The target is the bacterial cell shape determination protein CcmA: MIKRVLKKPKEEGGENSEALISGLLGTGSRFEGRISFSGALRIDGVVHGEILCKSGWPSKVIITENAEVEANIVADEVIVSGSLCGNIKAIDRLELRAPGRIEGLVYSSDFSIEDGALFQGECIMIRNLADDEKEAFKLEGFYEIHRQSSIYEDLRKD

The starting design is a 66-residue minibinder: SEAARRRRARAKAERFIRQFLAQNADKIWRVEYQYLPETGNPELKFFLEGAKEPAFTFELYVPPEQ

This is the structural model for those sequences.
């Protein structure tokens, strides 16, 4: 096991992460993998894989103008100003801001699109899920959503 | 081989940890590493000072050896 301790954060120690982390996923960075997080996550670089919030805490993913994200995403709120391709479960809200672009499948309770942004794909409002889909969606929305990749693959083939 | 995959996973994890800490140096982090033999991928957990739960968990994708 690798352990490392650096400088103490100024004035801010906490039991969970609510601070935005931009340096890891900043412009020019590239990440391929799975991210599990709590609180807020800002992405300014390239991400391929999965971005999944932990249950029990409000979560927000912010994808800025310079970001290129190809990922399945699960969070309470997702705000997109850059390029996003994938299956997105934005439980409470998805906001697509200009000049942002989303291509793929969106599940959300509220979806807004600013003039000048581009959405290509399908949006399924969570209230419109079939009863068995709602149960599976809720059980896996915060814990195990990445284990349903076959459903997302089928929807992306078209 | 398993040893080769484990070595590549560790190298990728060490590189990622170095980058993470350099880009987040204004905070104090505790890092835990685990090799996942089922996938051949390293898993990294980053804890803020005093936290019982990680703020971030990363599984880094390591390509299969050719």
């Amino acid at each position: 096991m690798i352990k490392r301790v650096l400088k103490k954060p100024k004035e801010e120690g906490g039991e969970n992460s609510e601070a935005l982390i931009s340096g890891l996923l900043g412009t020019g960075s590239r990440f391929e993998g799975r991210i599990s997080f709590s609180g807020a996550l800002r992405i300014d670089g390239v991400v391929h894989g999965e971005i999944l919030c932990k249950s029990g805490w409000p979560s927000k993913v912010i994808i800025t103008e310079n970001a290129e994200v190809e990922a399945n995403i699960v969070a309470d709120e997702v705000i997109v100003s850059g390029s996003l391709c994938g299956n997105i479960k934005a439980i409470d809200r998805l906001e697509l801001r200009a000049p942002g672009r989303i291509e793929g499948l969106v599940y959300s309770s509220d979806f807004s699109i600013e003039d000048g942004a581009l959405f290509q794909g399908e949006c399924i409002m969570i209230r419109n899920l079939a009863d068995d889909e709602k149960e599976a969606f809720k059980l896996e929305g915060f814990y195990e959503i990445h284990r349903q990749s076959s459903i997302y693959e089928d929807l992306r083939k078209d | 081989s398993e040893a080769a995959r484990r070595r590549r996973a560790r190298a990728k994890a060490e590189r990622f940890i170095r980058q993470f800490l350099a880009q987040n140096a204004d905070k104090i982090w505790r890092v835990e590493y685990q090799y996942l033999p089922e996938t051949g991928n390293p898993e990294l957990k980053f804890f803020l000072e005093g936290a019982k739960e990680p703020a971030f968990t990363f599984e880094l994708y390591v390509p299969p050896e050719q």

The site runs mainly from the target's Ile21 to Leu41, where strands offer backbone hydrogen bonds beside hydrophobic side chains such as Phe31, Ile35 and Phe37. The starting binder lays its third strand along target residues 32 to 36, with its helix against Leu24 and Phe31. All structures and outcomes here come from comparing computed models, and none is measured. Every change is made in the binder.

Q: In the first round, do glutamate 49 to glutamine and alanine 55 to serine make this a weaker binder?

A: No, a far stronger one is predicted, and both changes are carried forward. Ala55 only grazes the target, whereas Ser55 forms a backbone hydrogen bond with the target's Ser38, extending the strand pairing. Position 49 makes no steady contact either way. In the new pose, the binder's Phe16 and Phe20 rest on the target's Leu25. Neither change can be credited alone.

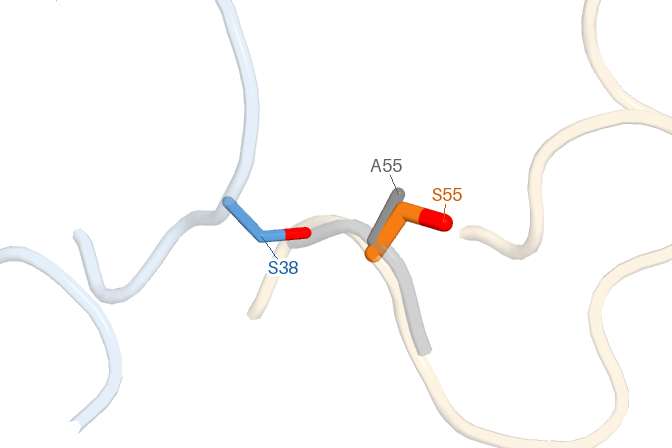
Alanine 55 to serine beside the target's Ser38, with the old side chain gray, the new one orange and target residues blue. Dashes in these pictures mark polar contacts in a single prediction; the text follows the consensus of the predictions, so the two can differ.

Q: Are phenylalanine 16 to serine, phenylalanine 20 to glutamine and glutamate 32 to lysine tolerated without loss of affinity?

A: No, predicted affinity falls sharply, and the model finds no reliable pose. Both phenylalanines cover the target's Leu25, and Phe16 also meets its Phe31. Polar replacements probably suit this greasy patch poorly. The binder's Glu32 has no steady contact to lose.

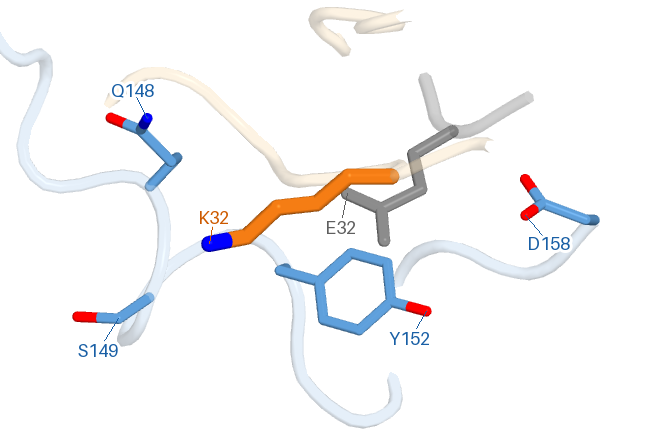
Glutamate 32 to lysine, laid onto the earlier pose near the target's Gln148, Ser149, Tyr152 and Asp158.

Q: Would swapping the running best for the phenylalanine 20 to leucine variant improve our hit?

A: No, it is a predicted setback. The smaller leucine lies on the target's Leu24 instead of Leu25. As the binder shifts, its Gln23 and Asn24 lose hydrogen bonds to the target's Ser29 and Leu24, despite new contacts near the target's N-terminus. Hydrophobicity alone seems insufficient here.

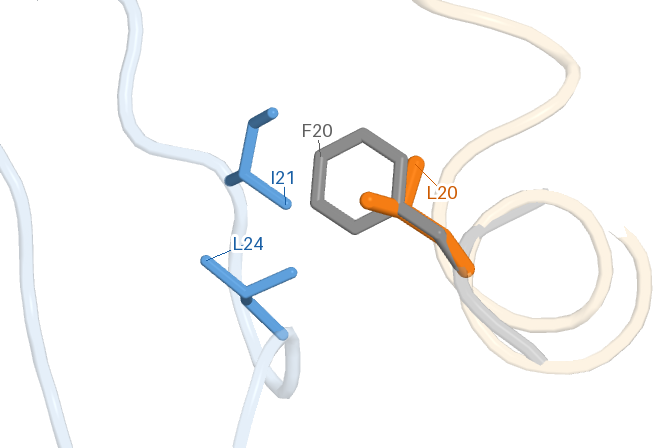
Phenylalanine 20 to leucine, with the target's Ile21 and Leu24.

Q: Are glutamate 32 to arginine, glutamate 43 to aspartate and tyrosine 61 to phenylalanine likely to strengthen binding?

A: No, they are expected to weaken it greatly. Binder positions 32 and 43 stay clear of the target, and Phe61 keeps the tyrosine's contacts with the target's Glu32 and Gly33. The binder's Leu48 and Phe56 slip off the target's Ser22, but the changed residues' own contacts do not explain the loss.

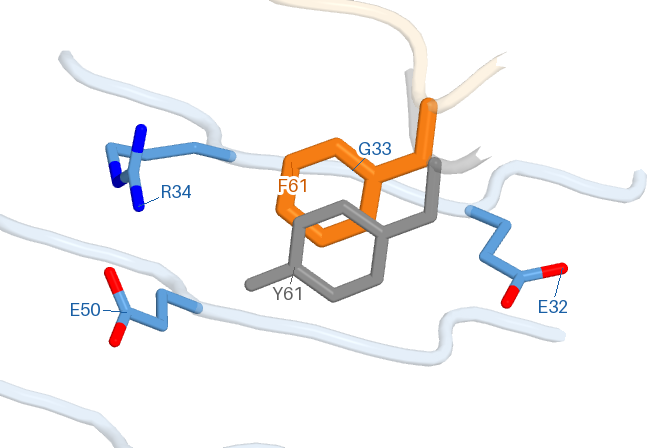
Tyrosine 61 to phenylalanine, with the target's Glu32, Gly33, Arg34 and Glu50.

Q: Compared with the running best, does the version with phenylalanine 20 to leucine, glutamate 32 to lysine and glutamate 59 to threonine bind better?

A: No, predicted binding declines steeply, leaving no dependable pose. Leu20 is already unfavorable alone. The variant also reverses a surface charge and replaces Glu59, which pairs through its backbone with the target's Arg34. The changes' separate shares are unknown.

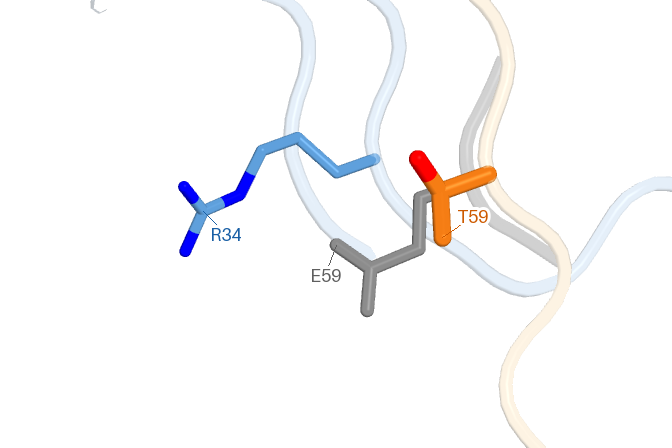
Glutamate 59 to threonine, laid onto the earlier pose beside the target's Arg34.

Q: How do glutamine 34 to lysine and serine 55 to histidine look for binding?

A: Poor; modelled binding deteriorates. His55 keeps the backbone bond to the target's Ser38, and binder position 34 stays out of contact. However, the neighboring Phe56 leaves the target's Ser22 and Leu41. A bulkier residue at 55 may unsettle this end of the strand.

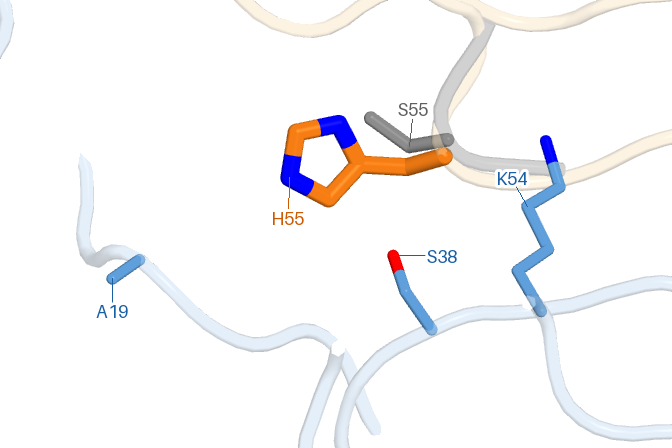
Serine 55 to histidine, with the target's Ala19, Ser38 and Lys54.

Q: Do glutamine 23 to lysine and phenylalanine 58 to leucine make this a weaker binder?

A: Yes, far weaker in the prediction. Gln23 hydrogen-bonds to the target's Gly26 backbone and Ser29, while lysine only brushes its Gly23. Leu58 still meets the target's Phe31 and Ile35 but no longer reaches Leu25, and the helix phenylalanines slide onto the target's Leu24.

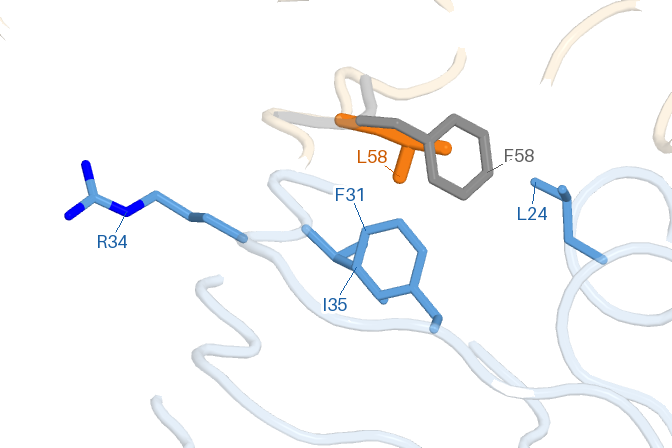
Phenylalanine 58 to leucine, with the target's Leu24, Phe31, Arg34 and Ile35.

Q: Is asparagine 24 to aspartate tolerated without loss of affinity?

A: No, much predicted affinity is lost. Asn24 rests against the target's Leu24 and hydrogen-bonds to its backbone. Aspartate bonds to the target's Ser22 and Gly23 instead, and the binder's Phe20 leaves Leu25. Asparagine can donate a side-chain hydrogen bond and aspartate cannot, which may explain the rearrangement.

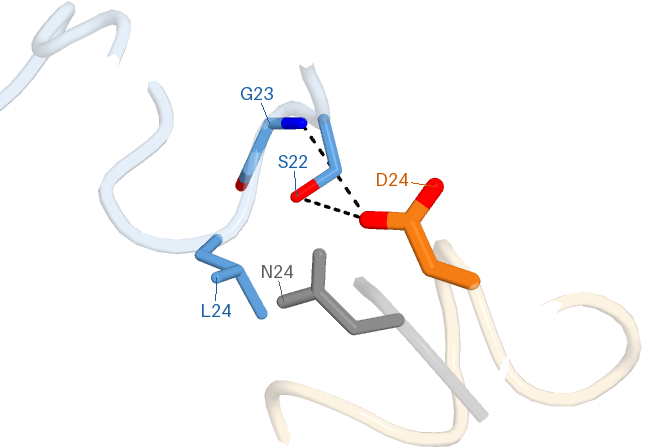
Asparagine 24 to aspartate, with the target's Ser22, Gly23 and Leu24.

Q: Would swapping the running best for the variant with proline 54 to glutamate and phenylalanine 58 to tryptophan improve our hit?

A: No, the model predicts a major setback. Glu54 keeps the backbone bond to the target's Lys54 and adds a salt bridge. Yet Trp58 and Phe20 both trade the target's Leu25 for Leu24, and the binder's Asn24 loses its hold. Since leucine at 58 also misses Leu25, phenylalanine may be the size that fits.

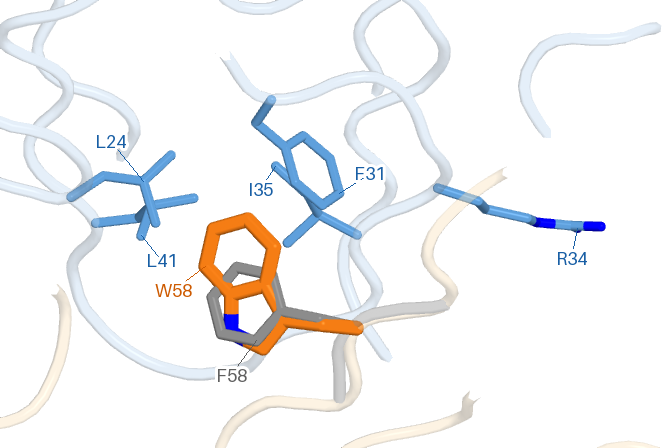
Phenylalanine 58 to tryptophan, with the target's Leu24, Phe31, Arg34, Ile35 and Leu41.

Q: Are leucine 48 to isoleucine and phenylalanine 56 to asparagine likely to strengthen binding?

A: No, predicted binding is much weaker, with no trustworthy pose. Leu48 leans on the target's Ser22, while Phe56 fills a space among its Ser22, Gly23, Phe37 and Leu41. Replacing that ring with a small polar amide is the likelier cause, though it is not tested alone.

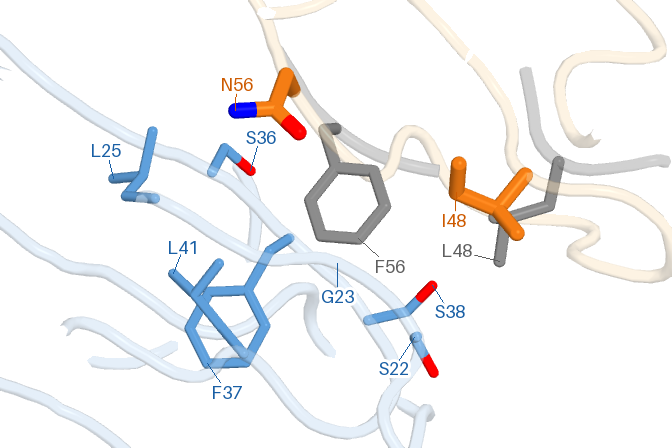
Phenylalanine 56 to asparagine and leucine 48 to isoleucine, laid onto the earlier pose near the target's Ser22, Gly23, Phe37 and Leu41.

Q: Compared with the running best, does the glutamate 59 to asparagine version bind better?

A: No, computed binding declines severely, and the pose becomes uncertain. Glu59's backbone bond to the target's Arg34 does not explain this, since asparagine could make it too. The negative charge near that arginine may matter, or asparagine may sit less comfortably in a strand.

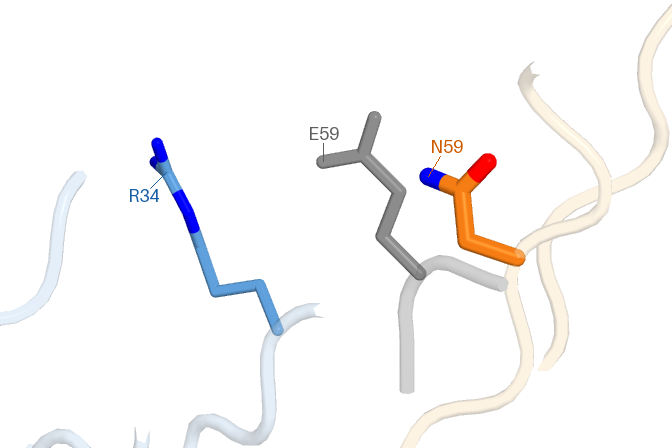
Glutamate 59 to asparagine, laid onto the earlier pose beside the target's Arg34.

Q: How does lysine 52 to glutamate look for binding?

A: Promising: predicted binding improves, and the change joins the running best. The pose shifts, but neither residue at this loop position steadily touches the target, so contacts do not explain the gain. A longer-range charge effect is possible.

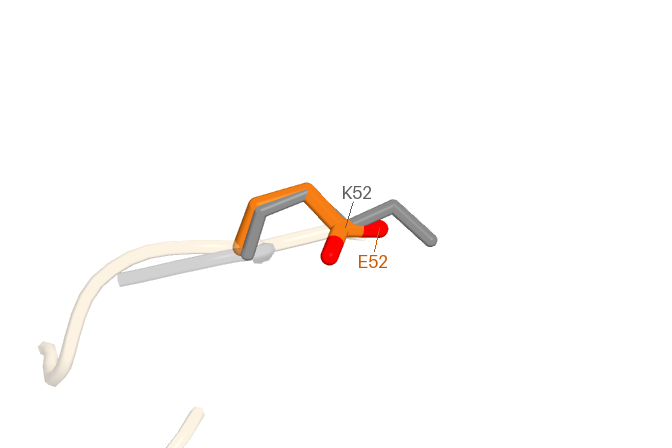
Lysine 52 to glutamate, with no target residue close enough to draw.

Q: Do isoleucine 17 to lysine, lysine 45 to leucine and threonine 57 to isoleucine make this a weaker binder?

A: No, a stronger one is predicted, and all three are carried forward. Positions 17 and 45 make no steady target contact, and Ile57 keeps threonine's backbone bond to the target's Ser36. The binder's Gln23 switches a hydrogen bond from the target's Ser29 to the Thr27 backbone, and Leu48 leaves the target's Ser22. A steadier binder sheet is one possible reason for the gain, but no change is isolated.

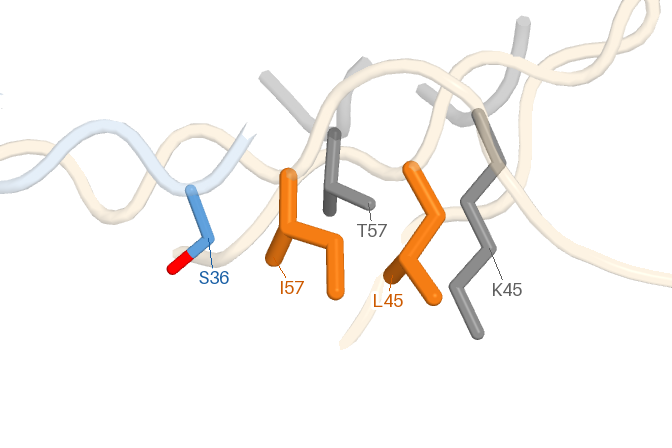
Threonine 57 to isoleucine and lysine 45 to leucine, with the target's Ser36.

Q: Are glutamine 23 to lysine, phenylalanine 56 to tyrosine and glutamate 59 to glutamine tolerated without loss of affinity?

A: No, modelled affinity drops a long way. Lys23 gives up the bonds to the target's Gly26 and Thr27 backbone. Tyr56 keeps the target's Phe37 but exchanges Ser22, Gly23 and Leu41 for Ile21, perhaps because its hydroxyl fits poorly. Gln59 still pairs with the target's Arg34, although without the complementary charge.

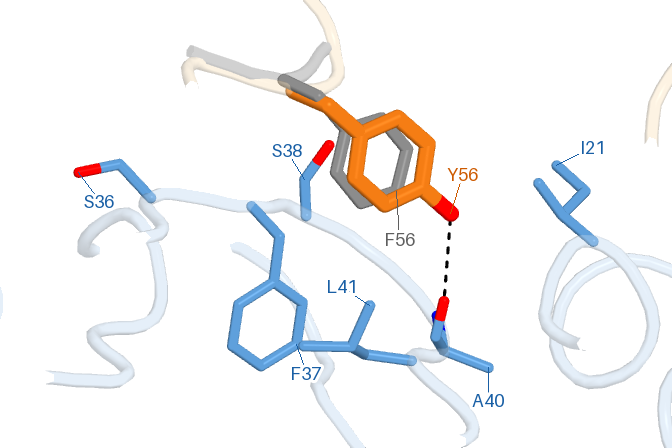
Phenylalanine 56 to tyrosine, with the target's Ile21, Phe37 and Leu41.

Q: Would swapping the running best for the variant with phenylalanine 16 to methionine, glutamine 23 to isoleucine and proline 54 to arginine improve our hit?

A: No, a large setback is predicted. Met16 touches the target's Phe31 but misses Leu25. Ile23 has no polar side-chain group to bond with the target's Gly26 and Thr27, and Arg54 loses the backbone bond to its Lys54. Any of these could contribute.

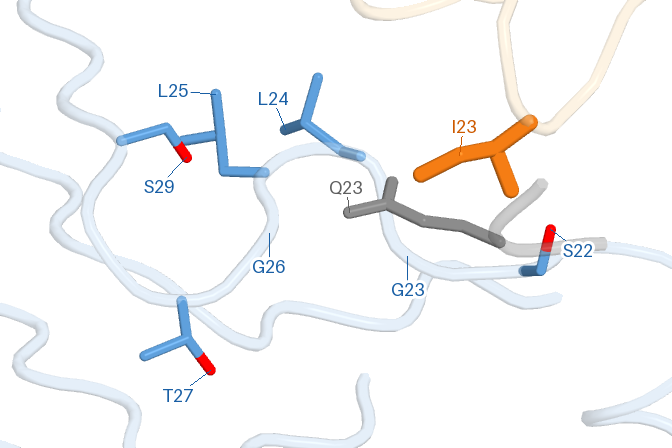
Glutamine 23 to isoleucine, with the target's stretch from Ser22 to Thr27, and Ser29.

Q: Are glutamate 53 to glutamine, tyrosine 61 to leucine and proline 63 to valine likely to strengthen binding?

A: No, they are predicted to be about neutral, so the running best stays. Position 53 loses only a faint contact with the target's Lys54, and position 63 has none. Leu61 preserves the backbone bond to the target's Glu32 and adds packing against that residue, Leu155 and Arg156. A ring appears dispensable at 61.

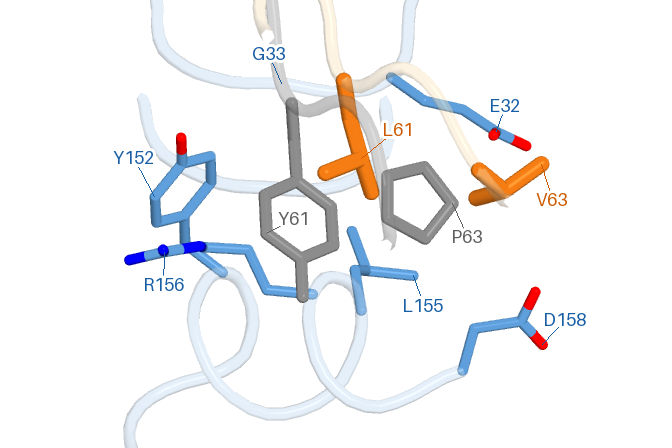
Tyrosine 61 to leucine and proline 63 to valine, with the target's Glu32, Gly33, Tyr152, Leu155 and Arg156.

Q: Compared with the running best, does the version with isoleucine 57 to valine and leucine 60 to proline bind better?

A: No, predicted binding declines greatly. Val57 still pairs with the target's Ser36, but Pro60 loses leucine's contact with its Phe31, and the binder's Phe58 comes off both Leu25 and Phe31. Proline has a constrained backbone with no amide hydrogen, so it probably distorts the strand.

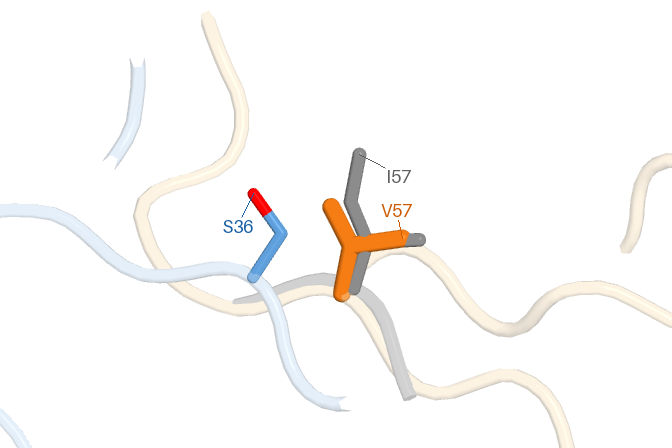
Isoleucine 57 to valine, with the target's Ser36.

Q: How do phenylalanine 16 to methionine, glutamate 53 to arginine and phenylalanine 58 to isoleucine look for binding?

A: Very poor; computed binding deteriorates so far that no credible pose remains. Both rings lie on the target's Leu25 and Phe31, so replacing them together probably undercuts the hydrophobic center. Arg53 also puts a positive charge where glutamate skims the target's Lys54.

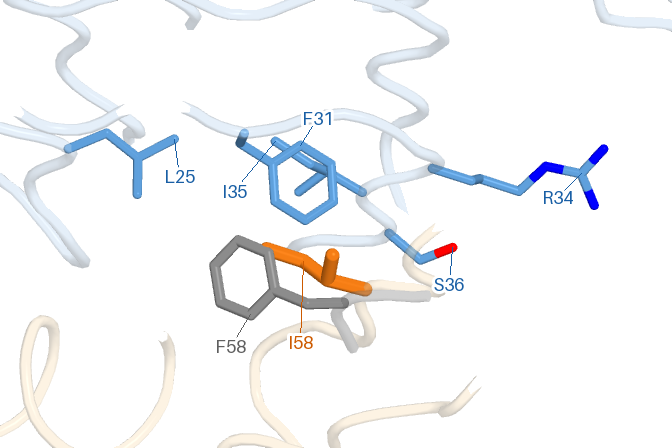
Phenylalanine 58 to isoleucine, laid onto the earlier pose near the target's Leu25, Phe31 and Ile35.

Q: Do alanine 3 to glycine, serine 55 to glutamine and leucine 60 to proline make this a weaker binder?

A: Yes, far weaker according to the model. Position 3 is away from the interface, and Gln55 adds hydrogen bonds to the target's Ser22 and Ser38. But Pro60 again misses the target's Phe31, while the binder's Phe58 leaves Leu25 and its Phe56 leaves Ser22 and Gly23. The proline is the main suspect, though bulk at 55 may contribute.

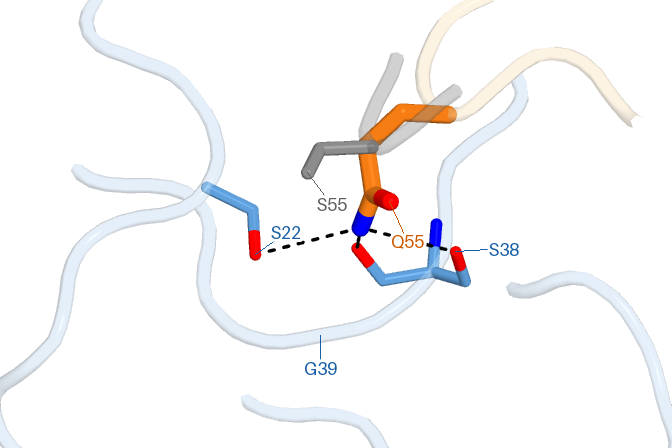
Serine 55 to glutamine, with the target's Ser22, Ser38 and Gly39.

The best design overall comes from round 13. It carries Lys17, Leu45, Gln49, Glu52, Ser55 and Ile57, and is predicted to bind far better than the start, with a confidently modelled interface.

Its sequence is: SEAARRRRARAKAERFKRQFLAQNADKIWRVEYQYLPETGNPELLFFLQGAEEPSFIFELYVPPEQ

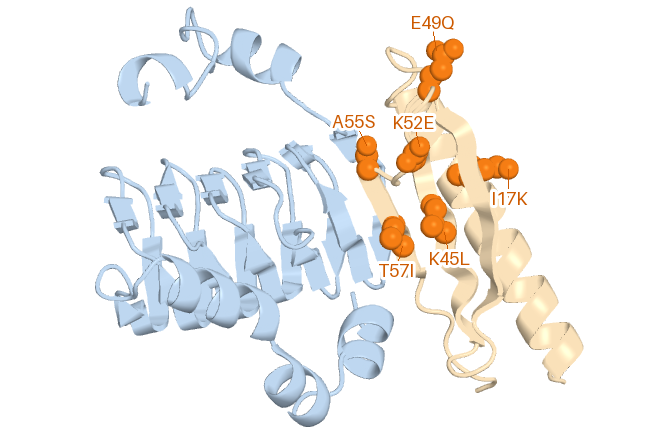
The final complex, with the target pale blue, the binder pale orange and side chains that differ from the start as orange spheres.

The predictions favor a binder with an unbroken edge strand, whose residues 55, 57, 59 and 61 pair through their backbones with the target's Ser38, Ser36, Arg34 and Glu32. Serine at 55, isoleucine at 57 and glutamate at 59 appear in the best design, while 61 seems to accept leucine as well as tyrosine.

Beside that strand, the models favor phenylalanines at binder positions 16, 20 and 58 around the target's Leu25, with Phe16, Phe58 and Leu60 covering its Phe31. Another phenylalanine at 56 fits against the target's Phe37 and Leu41. The binder's Gln23 and Asn24 supply neutral amides that bond to the target's backbone between Leu24 and Thr27.

The predictions argue against shrinking, enlarging or adding polarity to those rings, putting charges at 23 or 24, and placing asparagine at 59 or proline at 60, although many of these are seen only alongside other changes. Added polar contacts do not rescue variants that let go of the target's Leu25, and a slide of binder residue 20 onto the target's Leu24 repeatedly accompanies weaker predicted binding.